Sequence variants of a nanobody designed against acylphosphatase

The target is an acylphosphatase from Alphaproteobacteria.

Target sequence: MSETRRVFRITVRGRVQGVGFRAFVAREAGRLALAGWARNCDDGAVEIVAAGPQGALQALVEAARRGPPAGRVDDLRAEETNEAALVERRGDLEF

Starting nanobody (VHH), numbered sequentially along the chain: QVQLVESGGGLVQAGGSLRLSCAASGFTSSFHMMAWFRRAPGKEREFVAAIWWYFDSTYYTDSVKGRFTISRDHAKNTVSLQMNSLRPEDTAVYYCARSEYVSIRPTSEEDYYWGQGTRVTVSA

Backbone model:
Amino acid sequence: MSETRRVFRITVRGRVQGVGFRAFVAREAGRLALAGWARNCDDGAVEIVAAGPQGALQALVEAARRGPPAGRVDDLRAEETNEAALVERRGDLEF
Amino acid sequence: QVQLVESGGGLVQAGGSLRLSCAASGFTSSFHMMAWFRRAPGKEREFVAAIWWYFDSTYYTDSVKGRFTISRDHAKNTVSLQMNSLRPEDTAVYYCARSEYVSIRPTSEEDYYWGQGTRVTVSA
């Protein structure tokens, strides 16, 4: 049974900028064959938009919850969105 | 349109158990978080428990850990709260809540859809 392509927006807060968070997410997304981007937000958050099968997206959310060793995730929010989010704002690091 | 309907409330003696259930209908997105909140007489509504629908991640307020268990049934589209070792201070109206996102901080009441509540009374 094939999976329908879904799009998630993930927002993480805490010690998440300047700690290799976006590179960590890009590496995990690559391993999971997800397409999308990550960016640093002006308010200190990291925003991730990723597209692919739901199972891979769920794995990315769990990876982002953990974050890289140098970071600390104090809050995470994930929601489903649509293909427009992939193009409406280009991220700092595409994957 | 969208609806959350709680059931299973009632009167029970301290030390007893109750199981609350919440049926969801009219929602179009399968990606969500379900939660239980409660309001004791004269108090503000407070978070009790939450579950990320597809992740099995669960969250509990400290006063209910080890006594309450949140669970869901994908086939029935329901969330349940098993309440064991009930205490008089658990007396409250219990509300089912649903958010269109998941969060590791489920205590915020923003963006929840709410049921009408079911009353739980725990007598000494």

All structures and all effects of sequence changes described here are computational predictions, not measurements.

(1) The first mutant carries S29N in CDR1 of the nanobody, where serine only grazes target E80. Predicted affinity is essentially unchanged, and the starting design remains the current lead. Asparagine makes the same marginal contact, while nanobody Y54 gains packing against target Q58. An exchange between small polar residues at the edge of the interface probably has little to gain or lose.

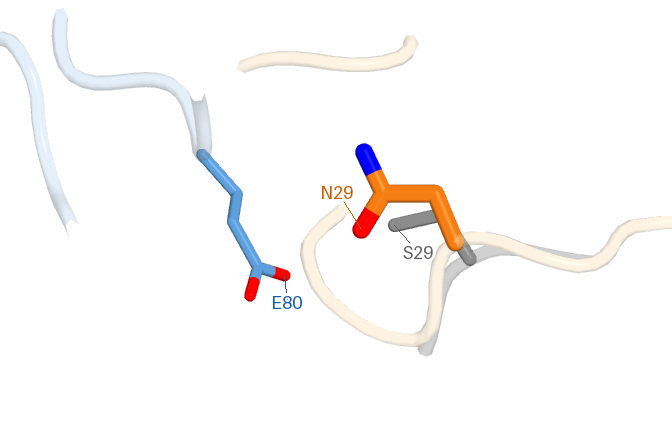
Nanobody replacement S29N beside target E80, with the old side chain in gray, the new one in orange and the target in blue. In every panel, a dashed line is a polar contact in that particular model; the text counts only contacts that most of the models share.

(2) S57H replaces a CDR2 serine that hydrogen-bonds to target R65. Predicted affinity increases, and this mutant becomes the current lead. Histidine hydrogen-bonds to target E62 and rests against both E62 and R65, although nanobody Y59 gives up its hydrogen bond to R65. The imidazole ring probably suits this charged stretch of helix because it combines polar bonding with a broad surface for packing.

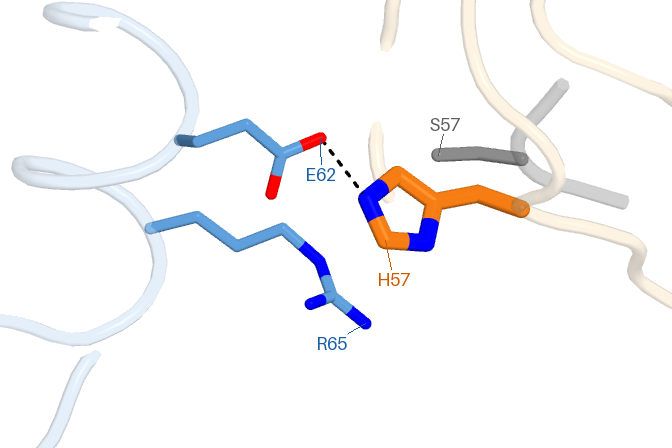
Replacement S57H with target residues E62 and R65.

(3) In CDR1, F31P replaces a phenylalanine that lies against target F8, A78 and E79. Predicted affinity decreases sharply. The mutant cannot be placed on the target with confidence, so its contacts are unknown. Proline offers less hydrophobic surface and restricts the backbone, and either property could disturb the fit of the loop against these strand residues.

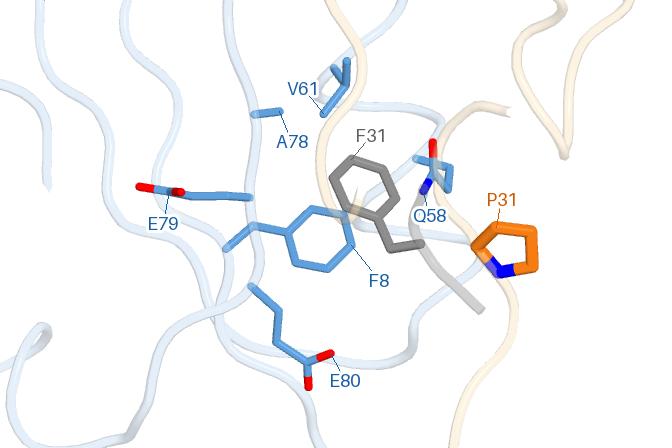
Replacement F31P with nearby target residues, including F8, A78 and E79.

(4) R105E reverses the charge of a CDR3 arginine that hydrogen-bonds to the backbone of target D74 and leans on D75. The result is a decrease in predicted affinity. Glutamate still contacts D75, but brings a negative charge close to that aspartate. Repulsion from this acidic part of the target is the likely cost, together with the missing bond to D74.

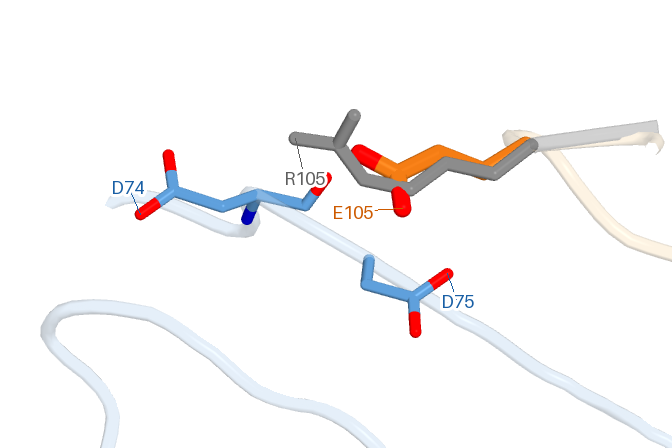
Replacement R105E beside target D74 and D75.

(5) W52Q replaces the CDR2 tryptophan that covers V61 and R65 on the target helix. Predicted affinity falls steeply, and no reliable binding arrangement emerges. Glutamine is smaller and more polar, and presumably cannot reproduce the fit of the broad indole ring against the valine and arginine side chains.

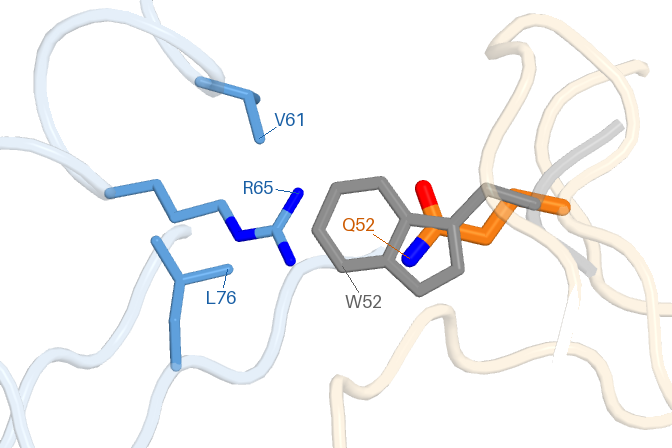
Replacement W52Q with target V61, R65 and L76.

(6) H57N changes the CDR2 histidine that hydrogen-bonds to target E62 and packs against E62 and R65. Predicted affinity decreases. Asparagine keeps the hydrogen bond but loses the packing, and the salt bridge between nanobody D111 and target R77 also disappears. This suggests that a hydrogen bond alone does not account for the advantage of histidine.

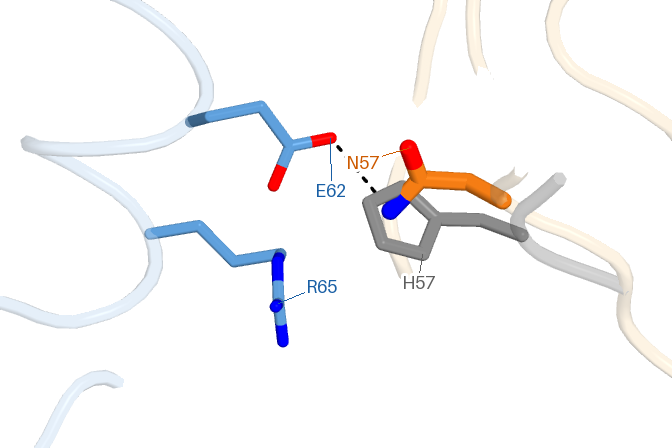
Replacement H57N beside target E62 and R65.

(7) This mutant combines W52F and Y54S in CDR2. In the current lead, W52 contacts target V61 and R65, whereas Y54 only brushes target Q54 and Q58. A large decrease in predicted affinity follows, and the complex is too uncertain for contacts to be assigned. Given W52Q, loss of the tryptophan is a plausible cause, although the two replacements are not tested separately.

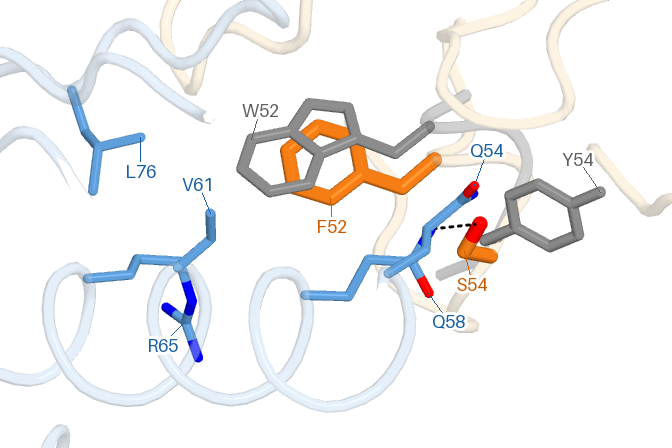
Replacements W52F and Y54S with target Q54, Q58, V61, R65 and L76.

(8) W52L is paired with H57S, which restores the starting serine. The outgoing tryptophan sits against target V61 and R65, and the histidine against E62 and R65. Predicted affinity is much lower, with no dependable placement of the nanobody. Both replacements remove rings from the surface facing the target helix, so both may contribute, in unknown proportions.

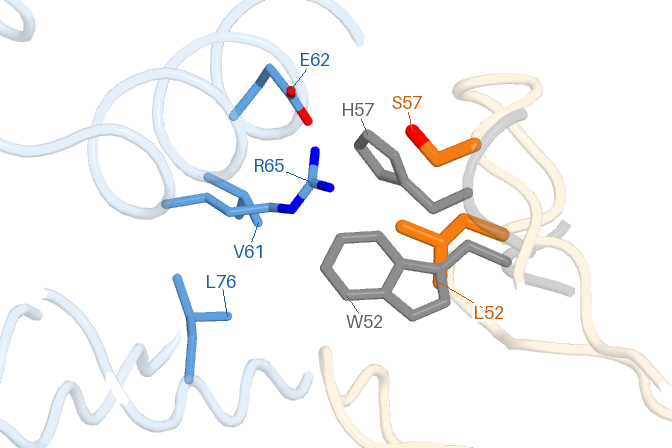
Replacements W52L and H57S with target V61, E62, R65 and L76.

(9) F31L in CDR1 accompanies Y101F in CDR3. Nanobody F31 touches target F8, A78 and E79, and Y101 lies along target R77 and E79. Predicted affinity increases greatly, and both replacements join S57H in the current lead. L31 and F101 contact the same residues as their predecessors, so the contacts do not explain the gain. A better fit of leucine or removal of the tyrosine hydroxyl could help, but neither replacement can be credited alone.

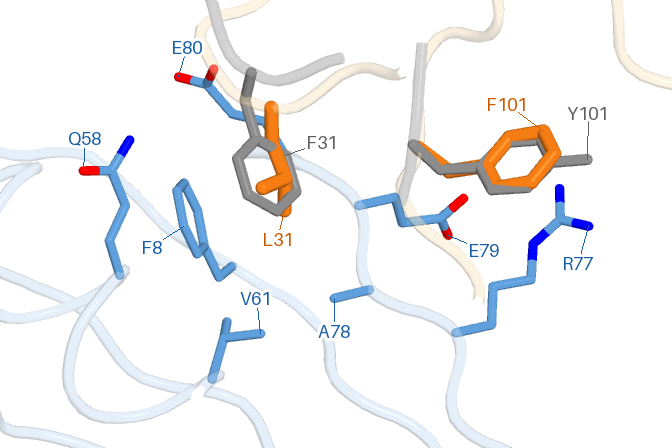
Replacements F31L and Y101F with target residues including F8, R77, A78 and E79.

(10) Y54L replaces a CDR2 tyrosine that, in the current lead, rests on target Q58. Predicted affinity stays about the same, and the replacement is not retained. Leucine contacts target Q54 and Q58 and forms a backbone hydrogen bond to Q58, while nanobody L31 reaches target E80. In CDR3, however, S103 loses its hydrogen bond to the target L76 backbone and I104 its contact with target R65. These gains and losses may cancel.

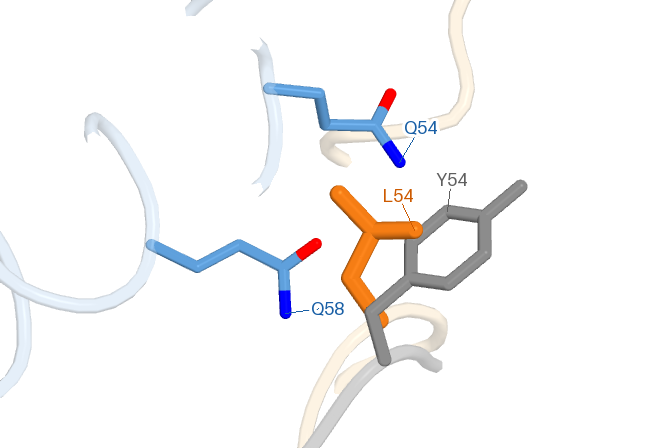
Replacement Y54L beside target Q54 and Q58.

(11) F101D and V102W alter adjacent CDR3 residues. F101 packs against target R77 and E79, while V102 contacts target A78 and shares a backbone-to-backbone hydrogen bond with it. Predicted affinity drops sharply, and the bound orientation becomes uncertain. Aspartate may be repelled by E79, and tryptophan may be too bulky to preserve the backbone pairing, but their effects cannot be separated.

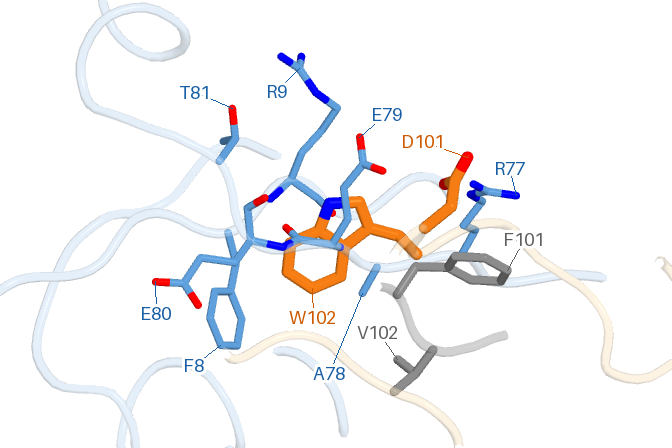
Replacements F101D and V102W, laid onto the earlier design's pose, with target residues including R77, A78 and E79.

(12) R105Y puts an aromatic ring in place of the CDR3 arginine that contacts target D75 and bonds to the D74 backbone. Predicted affinity decreases. Tyrosine preserves both interactions, although nanobody I104 no longer touches target R65. As with R105E, the result is consistent with a preference for positive charge near the target aspartates.

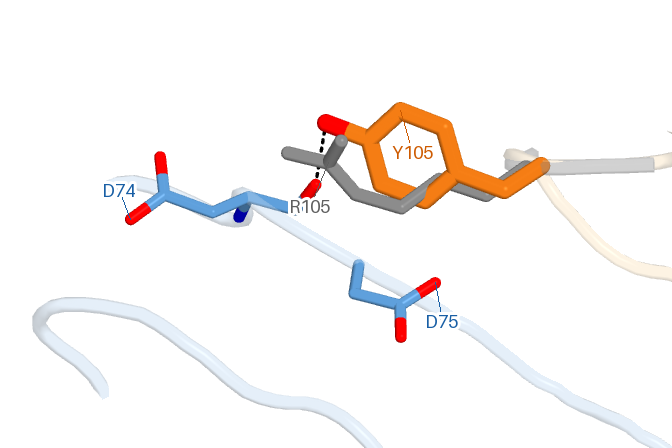
Replacement R105Y with target D74 and D75.

(13) R105F replaces the same arginine, which engages target D74 and D75, with phenylalanine. This mutant has lower predicted affinity than the current lead. The ring lies against D75 but cannot hydrogen-bond to D74. Nanobody I104 loses contact with target R65, while W52 gains contact with target L76. Packing alone seems a poor substitute for the charge and hydrogen bonding of arginine.

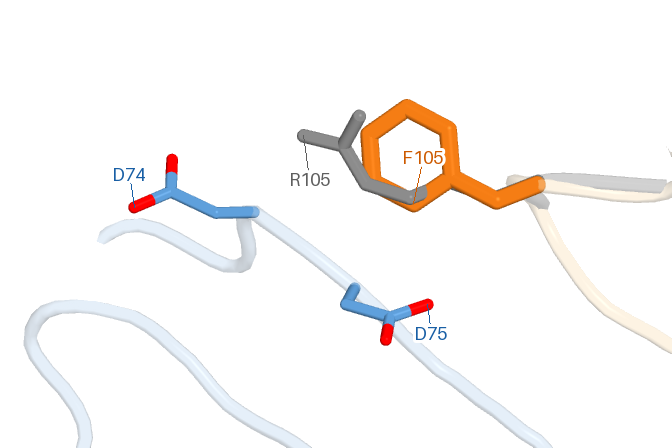
Replacement R105F beside target D74 and D75.

(14) Y54R in CDR2 is combined with D111S in CDR3. The tyrosine packs against target Q58, and the aspartate forms a salt bridge with target R77. Predicted affinity declines. R54 keeps the Q58 contact, but S111 has no persistent partner, and nanobody R105 loses its bond to target D74. Nanobody E110 now pairs with R77, and W52 touches target L76. The substitute salt bridge may compensate only partly, though Y54R could also carry a cost.

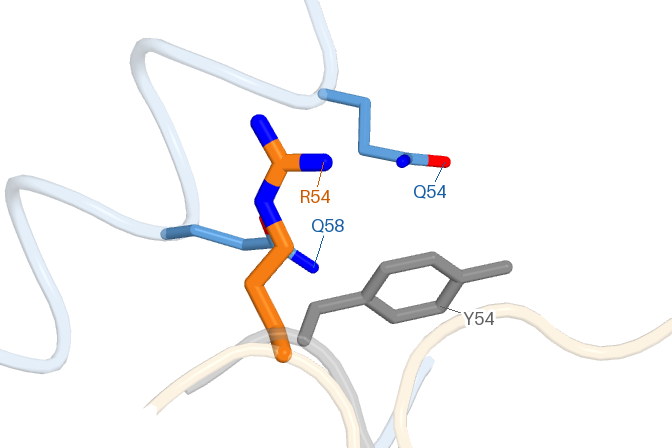
Replacement Y54R with target Q54 and Q58.

(15) S29K and W52Y change a CDR1 serine that skims target E80 and the CDR2 tryptophan against target V61 and R65. There is a large decrease in predicted affinity. K29 packs against E80 and hydrogen-bonds to its backbone, but Y52 makes no lasting target contact, and nanobody V102 loses its packing with target A78. Loss of the tryptophan is the likelier cause, in line with the other mutants at position 52, although a contribution from S29K is not excluded.

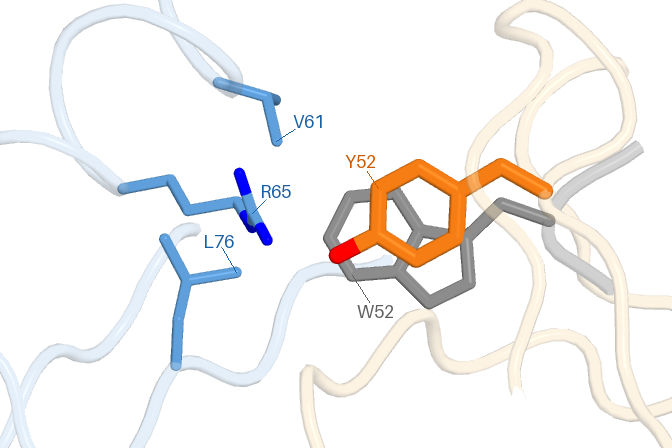
Replacement W52Y with target V61, R65 and L76.

(16) F55Y adds a hydroxyl to a CDR2 ring that rests on target Q58 and E62. Predicted affinity shows no clear change, and the current lead is kept. Tyrosine contacts the same residues, and nanobody W52 adds a contact with target L76. The hydroxyl makes no hydrogen bond to the target, which may explain why it matters so little.

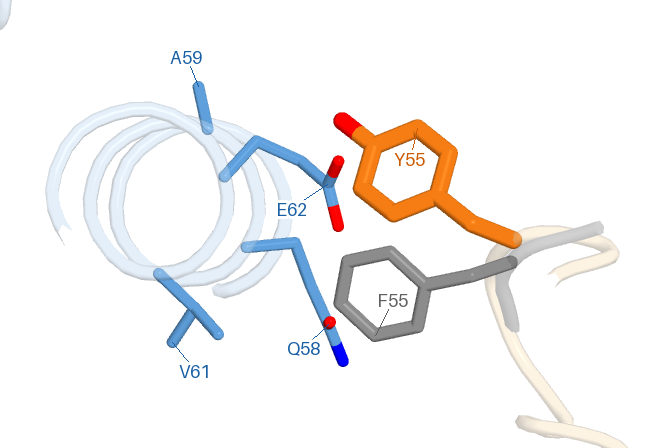
Replacement F55Y with target Q58, A59, V61 and E62.

(17) Y54L is paired with I104R. Y54 in CDR2 contacts target Q58, while I104 in CDR3 sits among target R65, D75 and L76 and pairs its backbone with that of L76. Predicted affinity decreases greatly. L54 makes the contacts seen in mutant 10. R104 keeps the backbone pairing and bonds to the target V73 backbone, but brings positive charge close to R65. Nanobody S103 and R105 lose their hydrogen bonds to the target strand, W52 shifts from target V61 to L76, and L31 reaches target E80. Because Y54L alone is neutral, I104R is probably responsible, through repulsion and disruption of neighboring contacts.

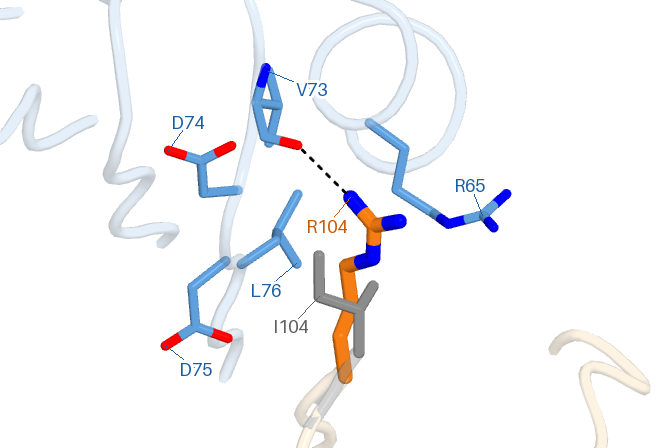
Replacement I104R with target R65, V73, D74, D75 and L76.

(18) F55K places lysine at the CDR2 position where phenylalanine lies against target Q58 and E62. Predicted affinity increases, making this mutant the current lead. K55 packs against E62, and nanobody Y54 gains both packing and a hydrogen bond with that glutamate, while W52 loses contact with target R65. A flexible, positively charged side chain may complement E62 and give Y54 room to approach it, although no salt bridge from the lysine is modelled.

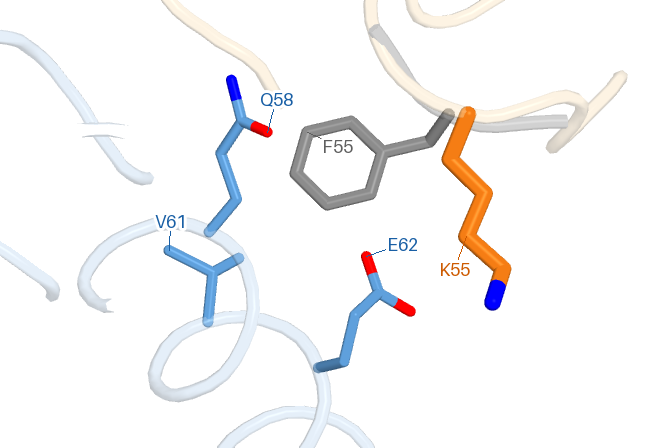
Replacement F55K with target Q58, V61 and E62.

The best design of the series carries F31L, F55K, S57H and Y101F. Its predicted affinity is far higher than that of the starting nanobody, and its interface is modelled with confidence.

Final sequence: QVQLVESGGGLVQAGGSLRLSCAASGFTSSLHMMAWFRRAPGKEREFVAAIWWYKDHTYYTDSVKGRFTISRDHAKNTVSLQMNSLRPEDTAVYYCARSEFVSIRPTSEEDYYWGQGTRVTVSA

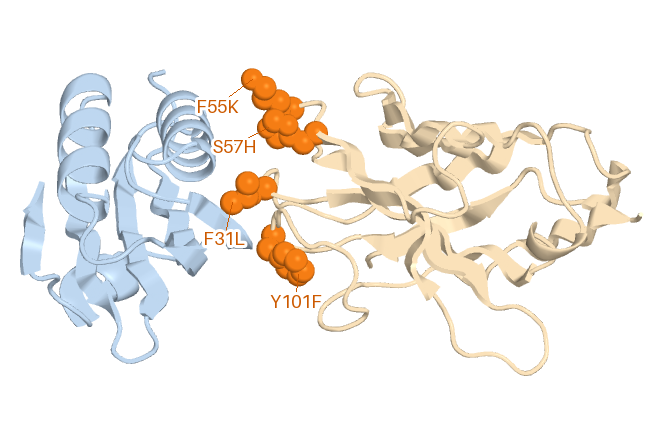
The final complex, with the target in pale blue, the nanobody in pale orange and the side chains that differ from the start as orange spheres.

The predictions favor a binder that engages both the target strand from D74 to E79 and the neighboring helix. Along the strand, nanobody V102 and I104 pair with the backbones of target A78 and L76, supported by hydrogen bonds from S103 and R105. Hydrophobic leucine at position 31 and phenylalanine at 101 are favored as a pair. Arginine is the best residue tried at 105, beside the target aspartates, and nanobody D111 provides a complementary charge for target R77.

Against the helix, the predictions favor tryptophan at nanobody position 52 to cover target V61, histidine at 57 to combine packing with hydrogen bonding, and lysine at 55 beside target E62. Positions 29 and 54 each tolerate the one replacement tested alone, although Y54 has a larger role in the final design. The changes to avoid are loss of W52, proline at 31, smaller polar residues at 57, acidic or aromatic residues at 105, and F101D combined with V102W. Charge appears to help only where it suits the local surface: lysine is favored near target E62, whereas position 104, close to target R65, is better kept hydrophobic.